# Fitting a nanobody to a charged face of a Dabb protein

A surface that mixes charged and greasy side chains poses a chemical problem: a binder must cover the hydrocarbon without stranding charges or meeting them with their own kind. This site, on a bacterial Dabb family protein, spreads that mixture across helices, strands and loops.

The target sequence: MVEHIVMFKIKRNTPADKINSMTESLHGLKNKIPALIDMHAGVNFSHRNKGFDVMLVSRFRNKEDLKIYVDHPEHRKVIEETIQPIREDLIVGDLEY

The starting nanobody: QVQLVESGGGLVQTGDSLRLSCAASGRDFNLYAMGWFRQAPGKERELVAAINDRGTRTYYADFAKGRFTISRDNAKNMLYLRMSSLKPEDTAVYYCAAYFYLAIALSEEWYKYWGQGTQVTVSS

All structures and binding outcomes here are predictions, with no affinity measurements behind them. Numbering runs sequentially along each chain, not by an antibody scheme. Each candidate mutates the template, the best nanobody so far, and is compared with it.

## 1. What do Phe100Val, Leu102Asp and Lys112Ser do together?

In CDR3, Phe100 rests on the target's Arg76, Leu102 on its Ile79, Gln84, Arg87 and Leu90, and Lys112 pairs with its Asp71. Predicted binding is reduced, and no reliable pose emerges. Losing hydrophobic bulk and a salt bridge could both matter.

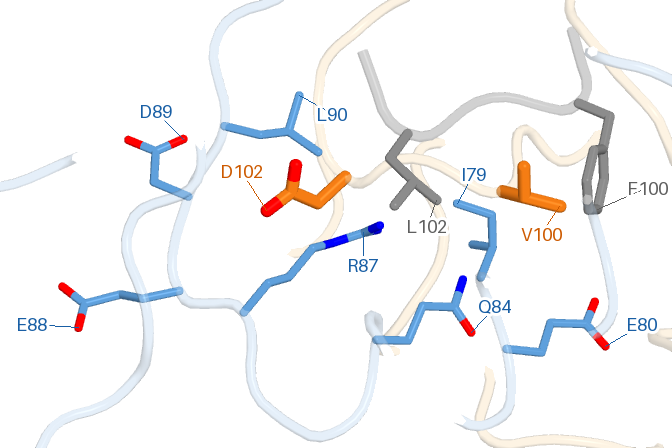
Leu102Asp and Phe100Val near target Ile79, Arg87 and Leu90, with old side chains gray, new ones orange and target residues blue. Throughout, dashed lines are the polar contacts of just the one model drawn; a bond that most other predictions lack is treated as absent in the text.

## 2. How does Arg54Ser fare?

Arg54, in CDR2, hydrogen-bonds to the target backbone at Gln84 and Arg87, but sits near the positive Lys11 and Arg87 side chains. Predicted binding is essentially unchanged, so the template stays. Serine only grazes Arg87; lost bonds may offset relieved repulsion.

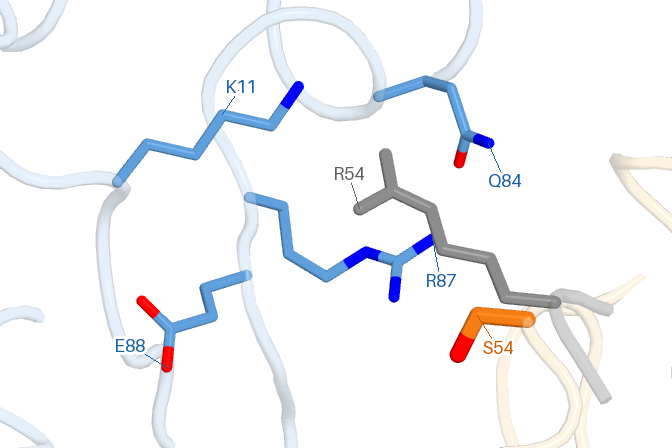
Arg54Ser with target Lys11, Gln84, Arg87 and Glu88.

## 3. What about Leu102Tyr?

Leu102 nestles among the target's Ile79, Gln84, Arg87 and Leu90. With tyrosine, the modelled interaction gets weaker and its geometry becomes uncertain. A rigid, polar-tipped ring may fit this spot poorly.

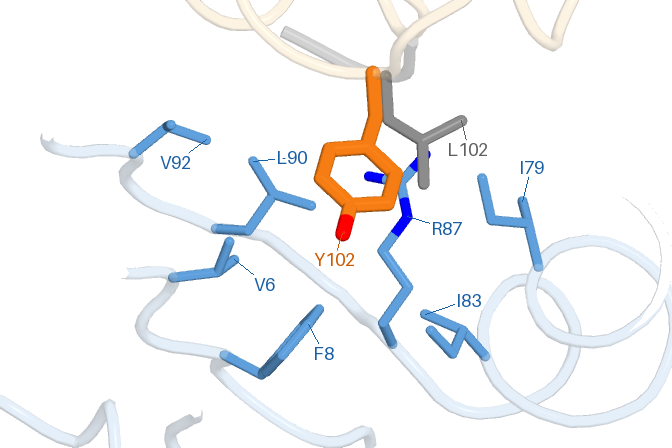
Leu102Tyr among target Ile79, Ile83, Arg87 and Leu90.

## 4. How do Leu31Tyr, Asp53Pro and Leu102Asn combine?

Leu31, in CDR1, lies against the target's Glu80 and Gln84, Asp53 bonds to its Gln84 and Arg87, and Leu102 covers its Ile79 and Leu90. The combination is computed to be unfavorable, with no dependable pose. Any of the three could be responsible.

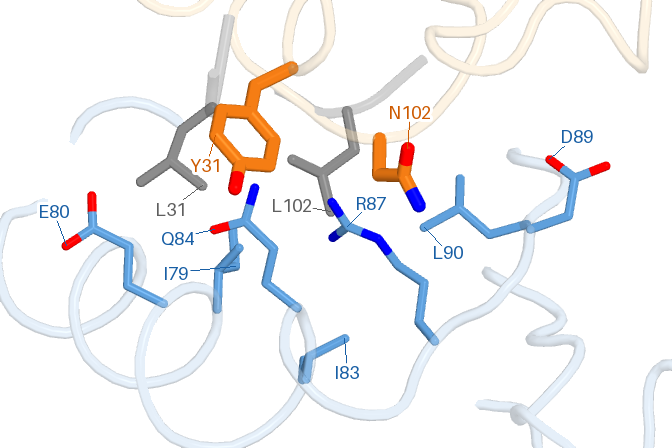
Leu102Asn and Leu31Tyr near target Ile79, Glu80, Gln84 and Leu90.

## 5. What follows from Arg27Asn?

Arg27 of CDR1 forms a salt bridge with the target's Glu80. Predicted affinity holds about level, and the template stands. Asparagine makes no lasting contact, but the nanobody's Asp28 also stops crowding the like-charged Glu80, which may compensate.

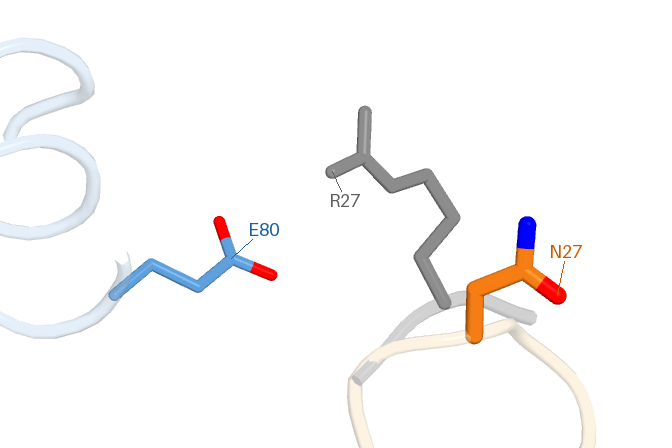
Arg27Asn beside target Glu80.

## 6. Where do Asn30Arg, Arg57Thr and Ala103Ser lead?

Asn30 makes a backbone-mediated hydrogen bond with the target's Gln84, Arg57 pairs with its Asp89, and Ala103 touches its Val92. This candidate is predicted to bind more weakly and cannot be placed with confidence. Threonine cannot keep the salt bridge, one possible cause among several.

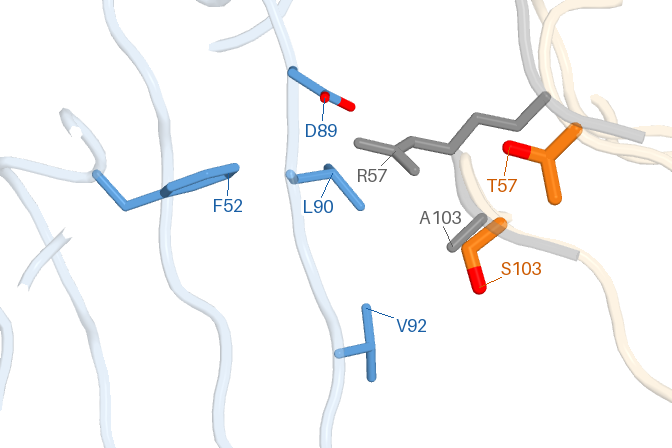
Ala103Ser and Arg57Thr near target Asp89, Leu90 and Val92.

## 7. What does Tyr101Asp do?

Tyr101, in CDR3, hydrogen-bonds to the target's His4 and presses against its Val70, His75 and Val92. Predicted binding stays about the same, and the template is retained. Aspartate holds no steady contact, suggesting that the ring contributes less than its many neighbors imply.

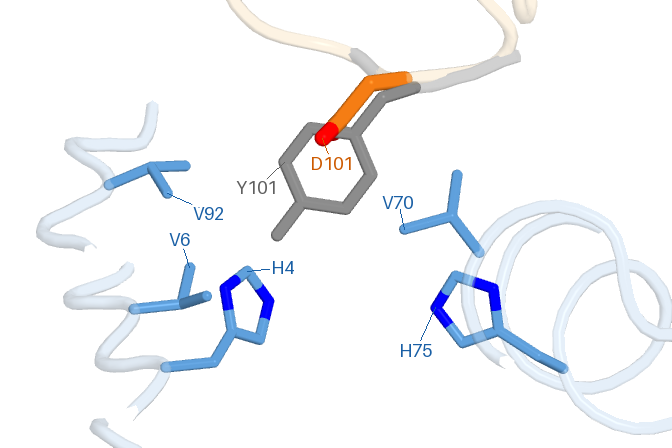
Tyr101Asp with target His4, Val70, His75 and Val92.

## 8. And Tyr99Leu?

Tyr99, also in CDR3, leans on the target's Val70. The modelled interaction gets much stronger, and this candidate becomes the template. Leucine makes no consistent target contact, while Tyr101 gains a hydrogen bond to the target's Asp94 and several other contacts fade. These shifts do not clearly explain the gain; perhaps a smaller residue lets the loop settle better.

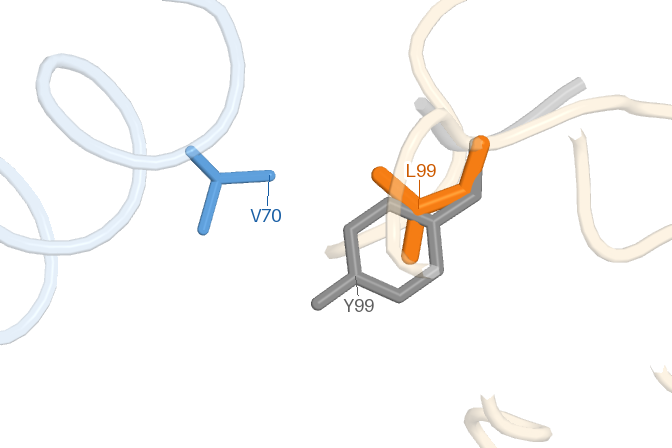
Tyr99Leu beside target Val70.

## 9. What comes of Asn30Tyr, Arg57Lys and Tyr101Gly?

In this template, Asn30 only brushes the target's Gln84, Arg57 pairs with its Asp89, and Tyr101 contacts its His4, Val70, Val92 and Asp94. The trio is expected to enhance affinity greatly, and all three mutations carry forward.

Tyr30 hydrogen-bonds to the target's Glu80 and lies against its Gln84, Lys57 keeps the salt bridge, and Gly101 has no stable contact. The nanobody's Leu102 and Tyr113 regain contacts with target Arg87 and Arg76, respectively. A new CDR1 anchor and a roomier CDR3 may both help, but the credit cannot be divided.

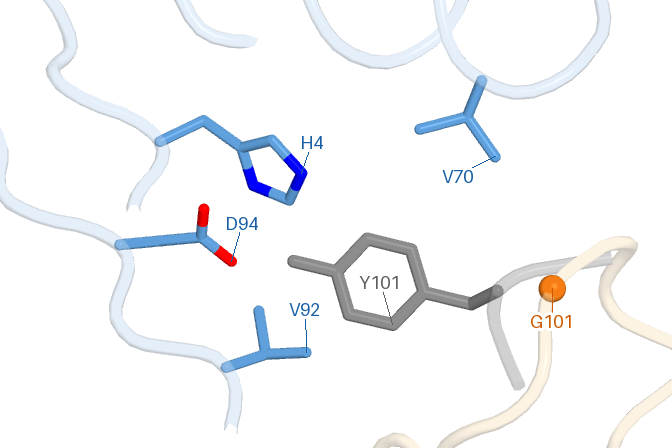
Tyr101Gly with target His4, Val70, Val92 and Asp94.

## 10. How does Leu31Asn compare?

Leu31 lies along the target's Glu80 and Gln84. Asparagine is expected to reduce affinity and is not kept. It hydrogen-bonds to Gln84, but leucine's packing disappears, as does Tyr30's against that glutamine. Covering these side chains' hydrocarbon stems seems worth more than the added bond.

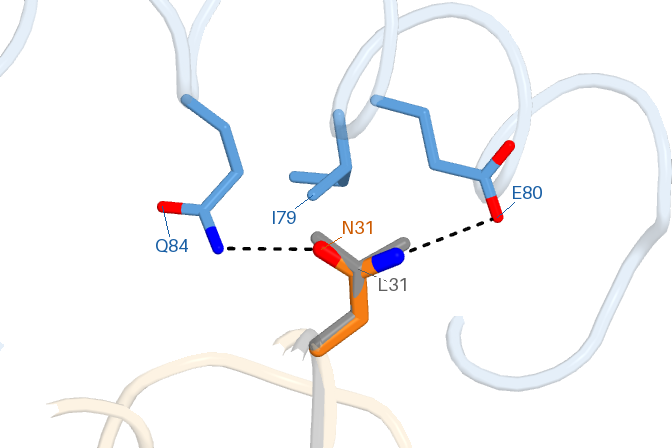
Leu31Asn near target Ile79, Glu80 and Gln84.

## 11. What happens with Lys57Arg, Leu99Phe and Gly101Tyr?

Lys57 pairs with the target's Asp89, Leu99 skims its Val70, and Gly101 has no regular partner. Predicted binding is sharply reduced, so the template stays.

Arg57 keeps the salt bridge, both rings reach the target's Val70, and Tyr101 also meets its His4, His75, Ile79 and Val92. Yet the nanobody's Gln1, Asp28 and Tyr32 all lose hold of target Arg76. The added bulk may shift the binder away from it, though no mutation is isolated.

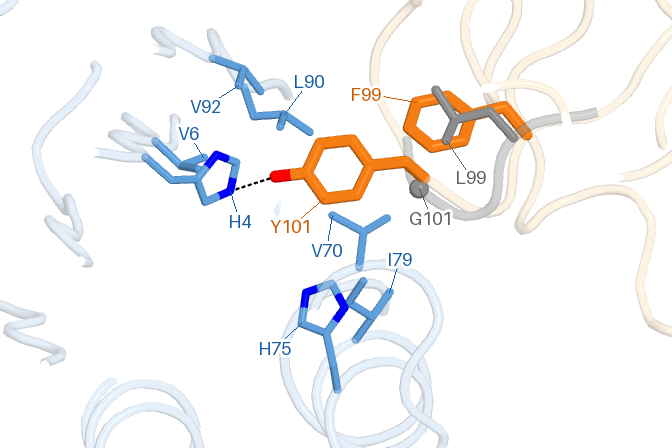
Gly101Tyr and Leu99Phe near target His4, Val70, His75 and Val92.

## 12. What is the effect of Asp53Glu, Arg54His and Leu102Gly?

Asp53 bonds to the target's Gln84 and Arg87, Arg54 to the backbone of that same loop, and Leu102 covers its Ile79, Arg87 and Leu90. Together the mutations are computed to be unfavorable. Glu53 and His54 each keep a bond to Arg87, but Gly102 scarcely reaches the target. Lost leucine packing is a plausible cause, alongside the lost hydrogen bonds.

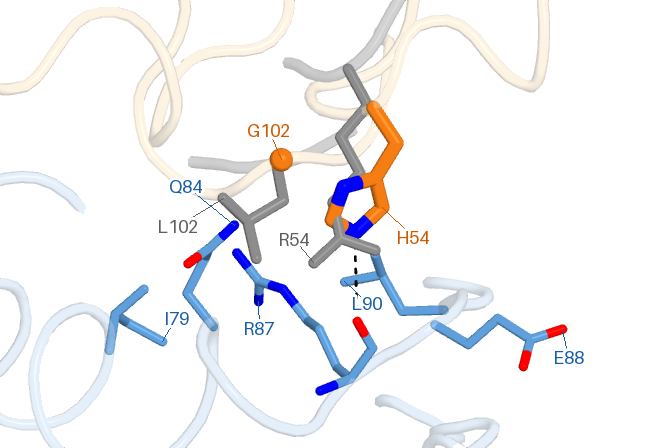
Arg54His and Leu102Gly near target Ile79, Gln84, Arg87 and Leu90.

## 13. How do Tyr32His, Asp53Thr and Trp110Glu play out?

Tyr32 hydrogen-bonds to the target's Arg76, Asp53 engages its Gln84 and Arg87, and Trp110 rests on its Leu66 and Lys67. The modelled interaction gets far weaker, leaving no trustworthy pose. Disturbing three separate footholds at once may be too much.

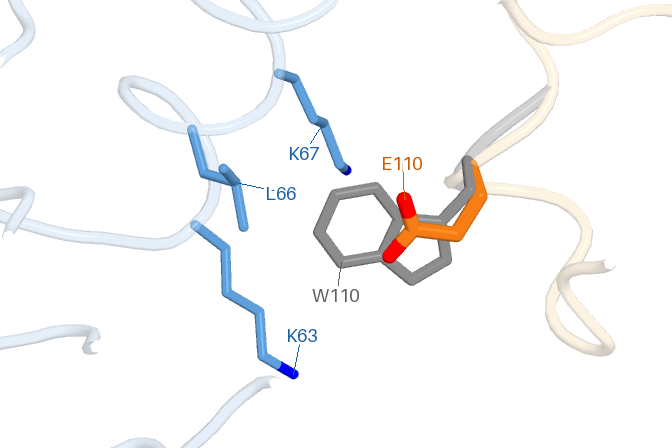
Trp110Glu, with the variant overlaid on the template's pose, beside target Lys63, Leu66 and Lys67.

## 14. What does Leu31Val change?

Leu31 again starts against the target's Glu80 and Gln84. Valine is predicted to bind much more weakly. It hardly reaches either residue, and the neighboring Asp28 and Tyr30 lose their bonds to target Arg76 and Glu80, respectively. Hydrophobicity alone appears insufficient; leucine's length and shape probably matter too.

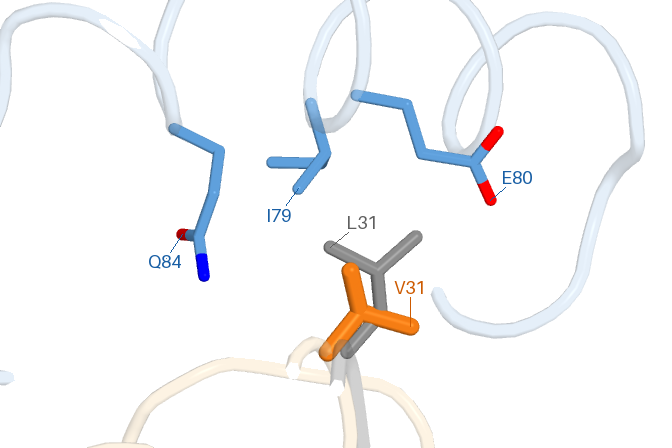
Leu31Val near target Ile79, Glu80 and Gln84.

## 15. How about Tyr30Ser?

Tyr30 bonds to the target's Glu80 and packs against its Gln84. With serine, predicted binding is reduced, and the template stands. Serine merely brushes Gln84, while the nanobody's Asp28 trades its salt bridge with Arg76 for an awkward approach to Glu80. The hydroxyl apparently needs the ring's reach and surface.

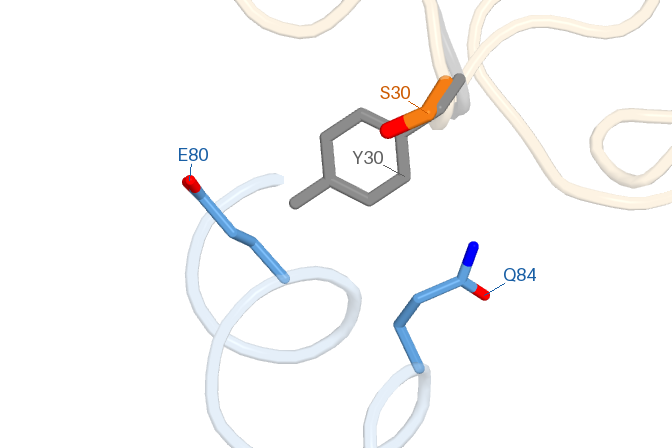
Tyr30Ser with target Glu80 and Gln84.

## 16. What does Arg54Ser do in this template?

Arg54 now bonds to the target backbone at Gln84, Arg87 and Glu88, still close to the positive Lys11 and Arg87. Predicted binding is improved, and the mutation is kept. Ser54 makes only glancing contact with Arg87, so relief of repulsion is a likely reason. The contacts do not explain why the same mutation was neutral in candidate 2.

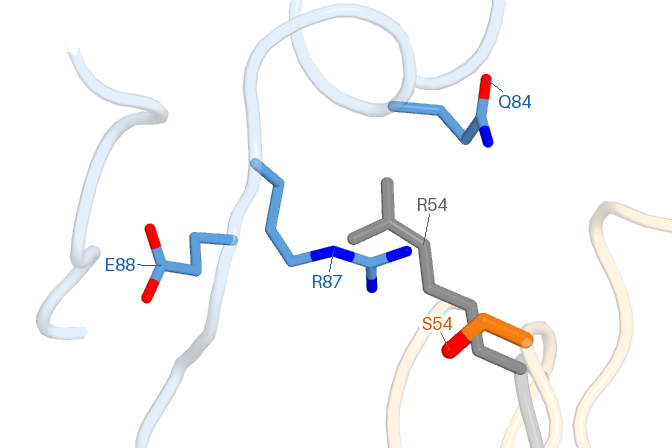
Arg54Ser with target Gln84, Arg87 and Glu88.

## What this target wants

Candidate 16 is the best design overall. It carries Asn30Tyr, Arg54Ser, Arg57Lys, Tyr99Leu and Tyr101Gly, has a confidently modelled interface, and is predicted to bind far more tightly than the starting nanobody.

Its sequence: QVQLVESGGGLVQTGDSLRLSCAASGRDFYLYAMGWFRQAPGKERELVAAINDSGTKTYYADFAKGRFTISRDNAKNMLYLRMSSLKPEDTAVYYCAALFGLAIALSEEWYKYWGQGTQVTVSS

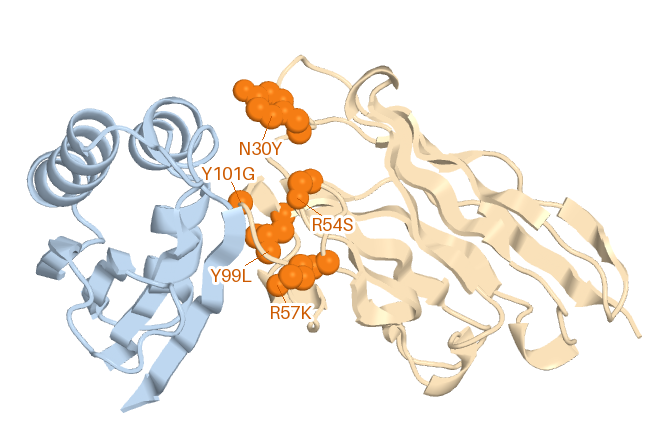
The final complex, with the target pale blue, the nanobody pale orange and side chains that differ from the start as orange spheres.

The predictions favor tyrosine at nanobody position 30 and leucine at 31, covering the target's Glu80 and Gln84, and leucine at 102, against its Ile79 and Leu90. Phe100 and Trp110 add aromatic packing on the target's helices, though neither was tested alone.

Around this packing, the favored model matches charges: the nanobody's Asp28 with target Arg76, Asp53 with Arg87, Lys57 with Asp89, and Lys112 with Asp71. Its Tyr32 and Tyr113 also hydrogen-bond to Arg76.

Elsewhere the predictions favor restraint, with leucine at 99, no need for a ring at 101, and, in the final context, serine rather than arginine at 54. They argue against shorter residues at 30 or 31, tyrosine at 102, and added CDR3 bulk that comes at the expense of the hold on target Arg76.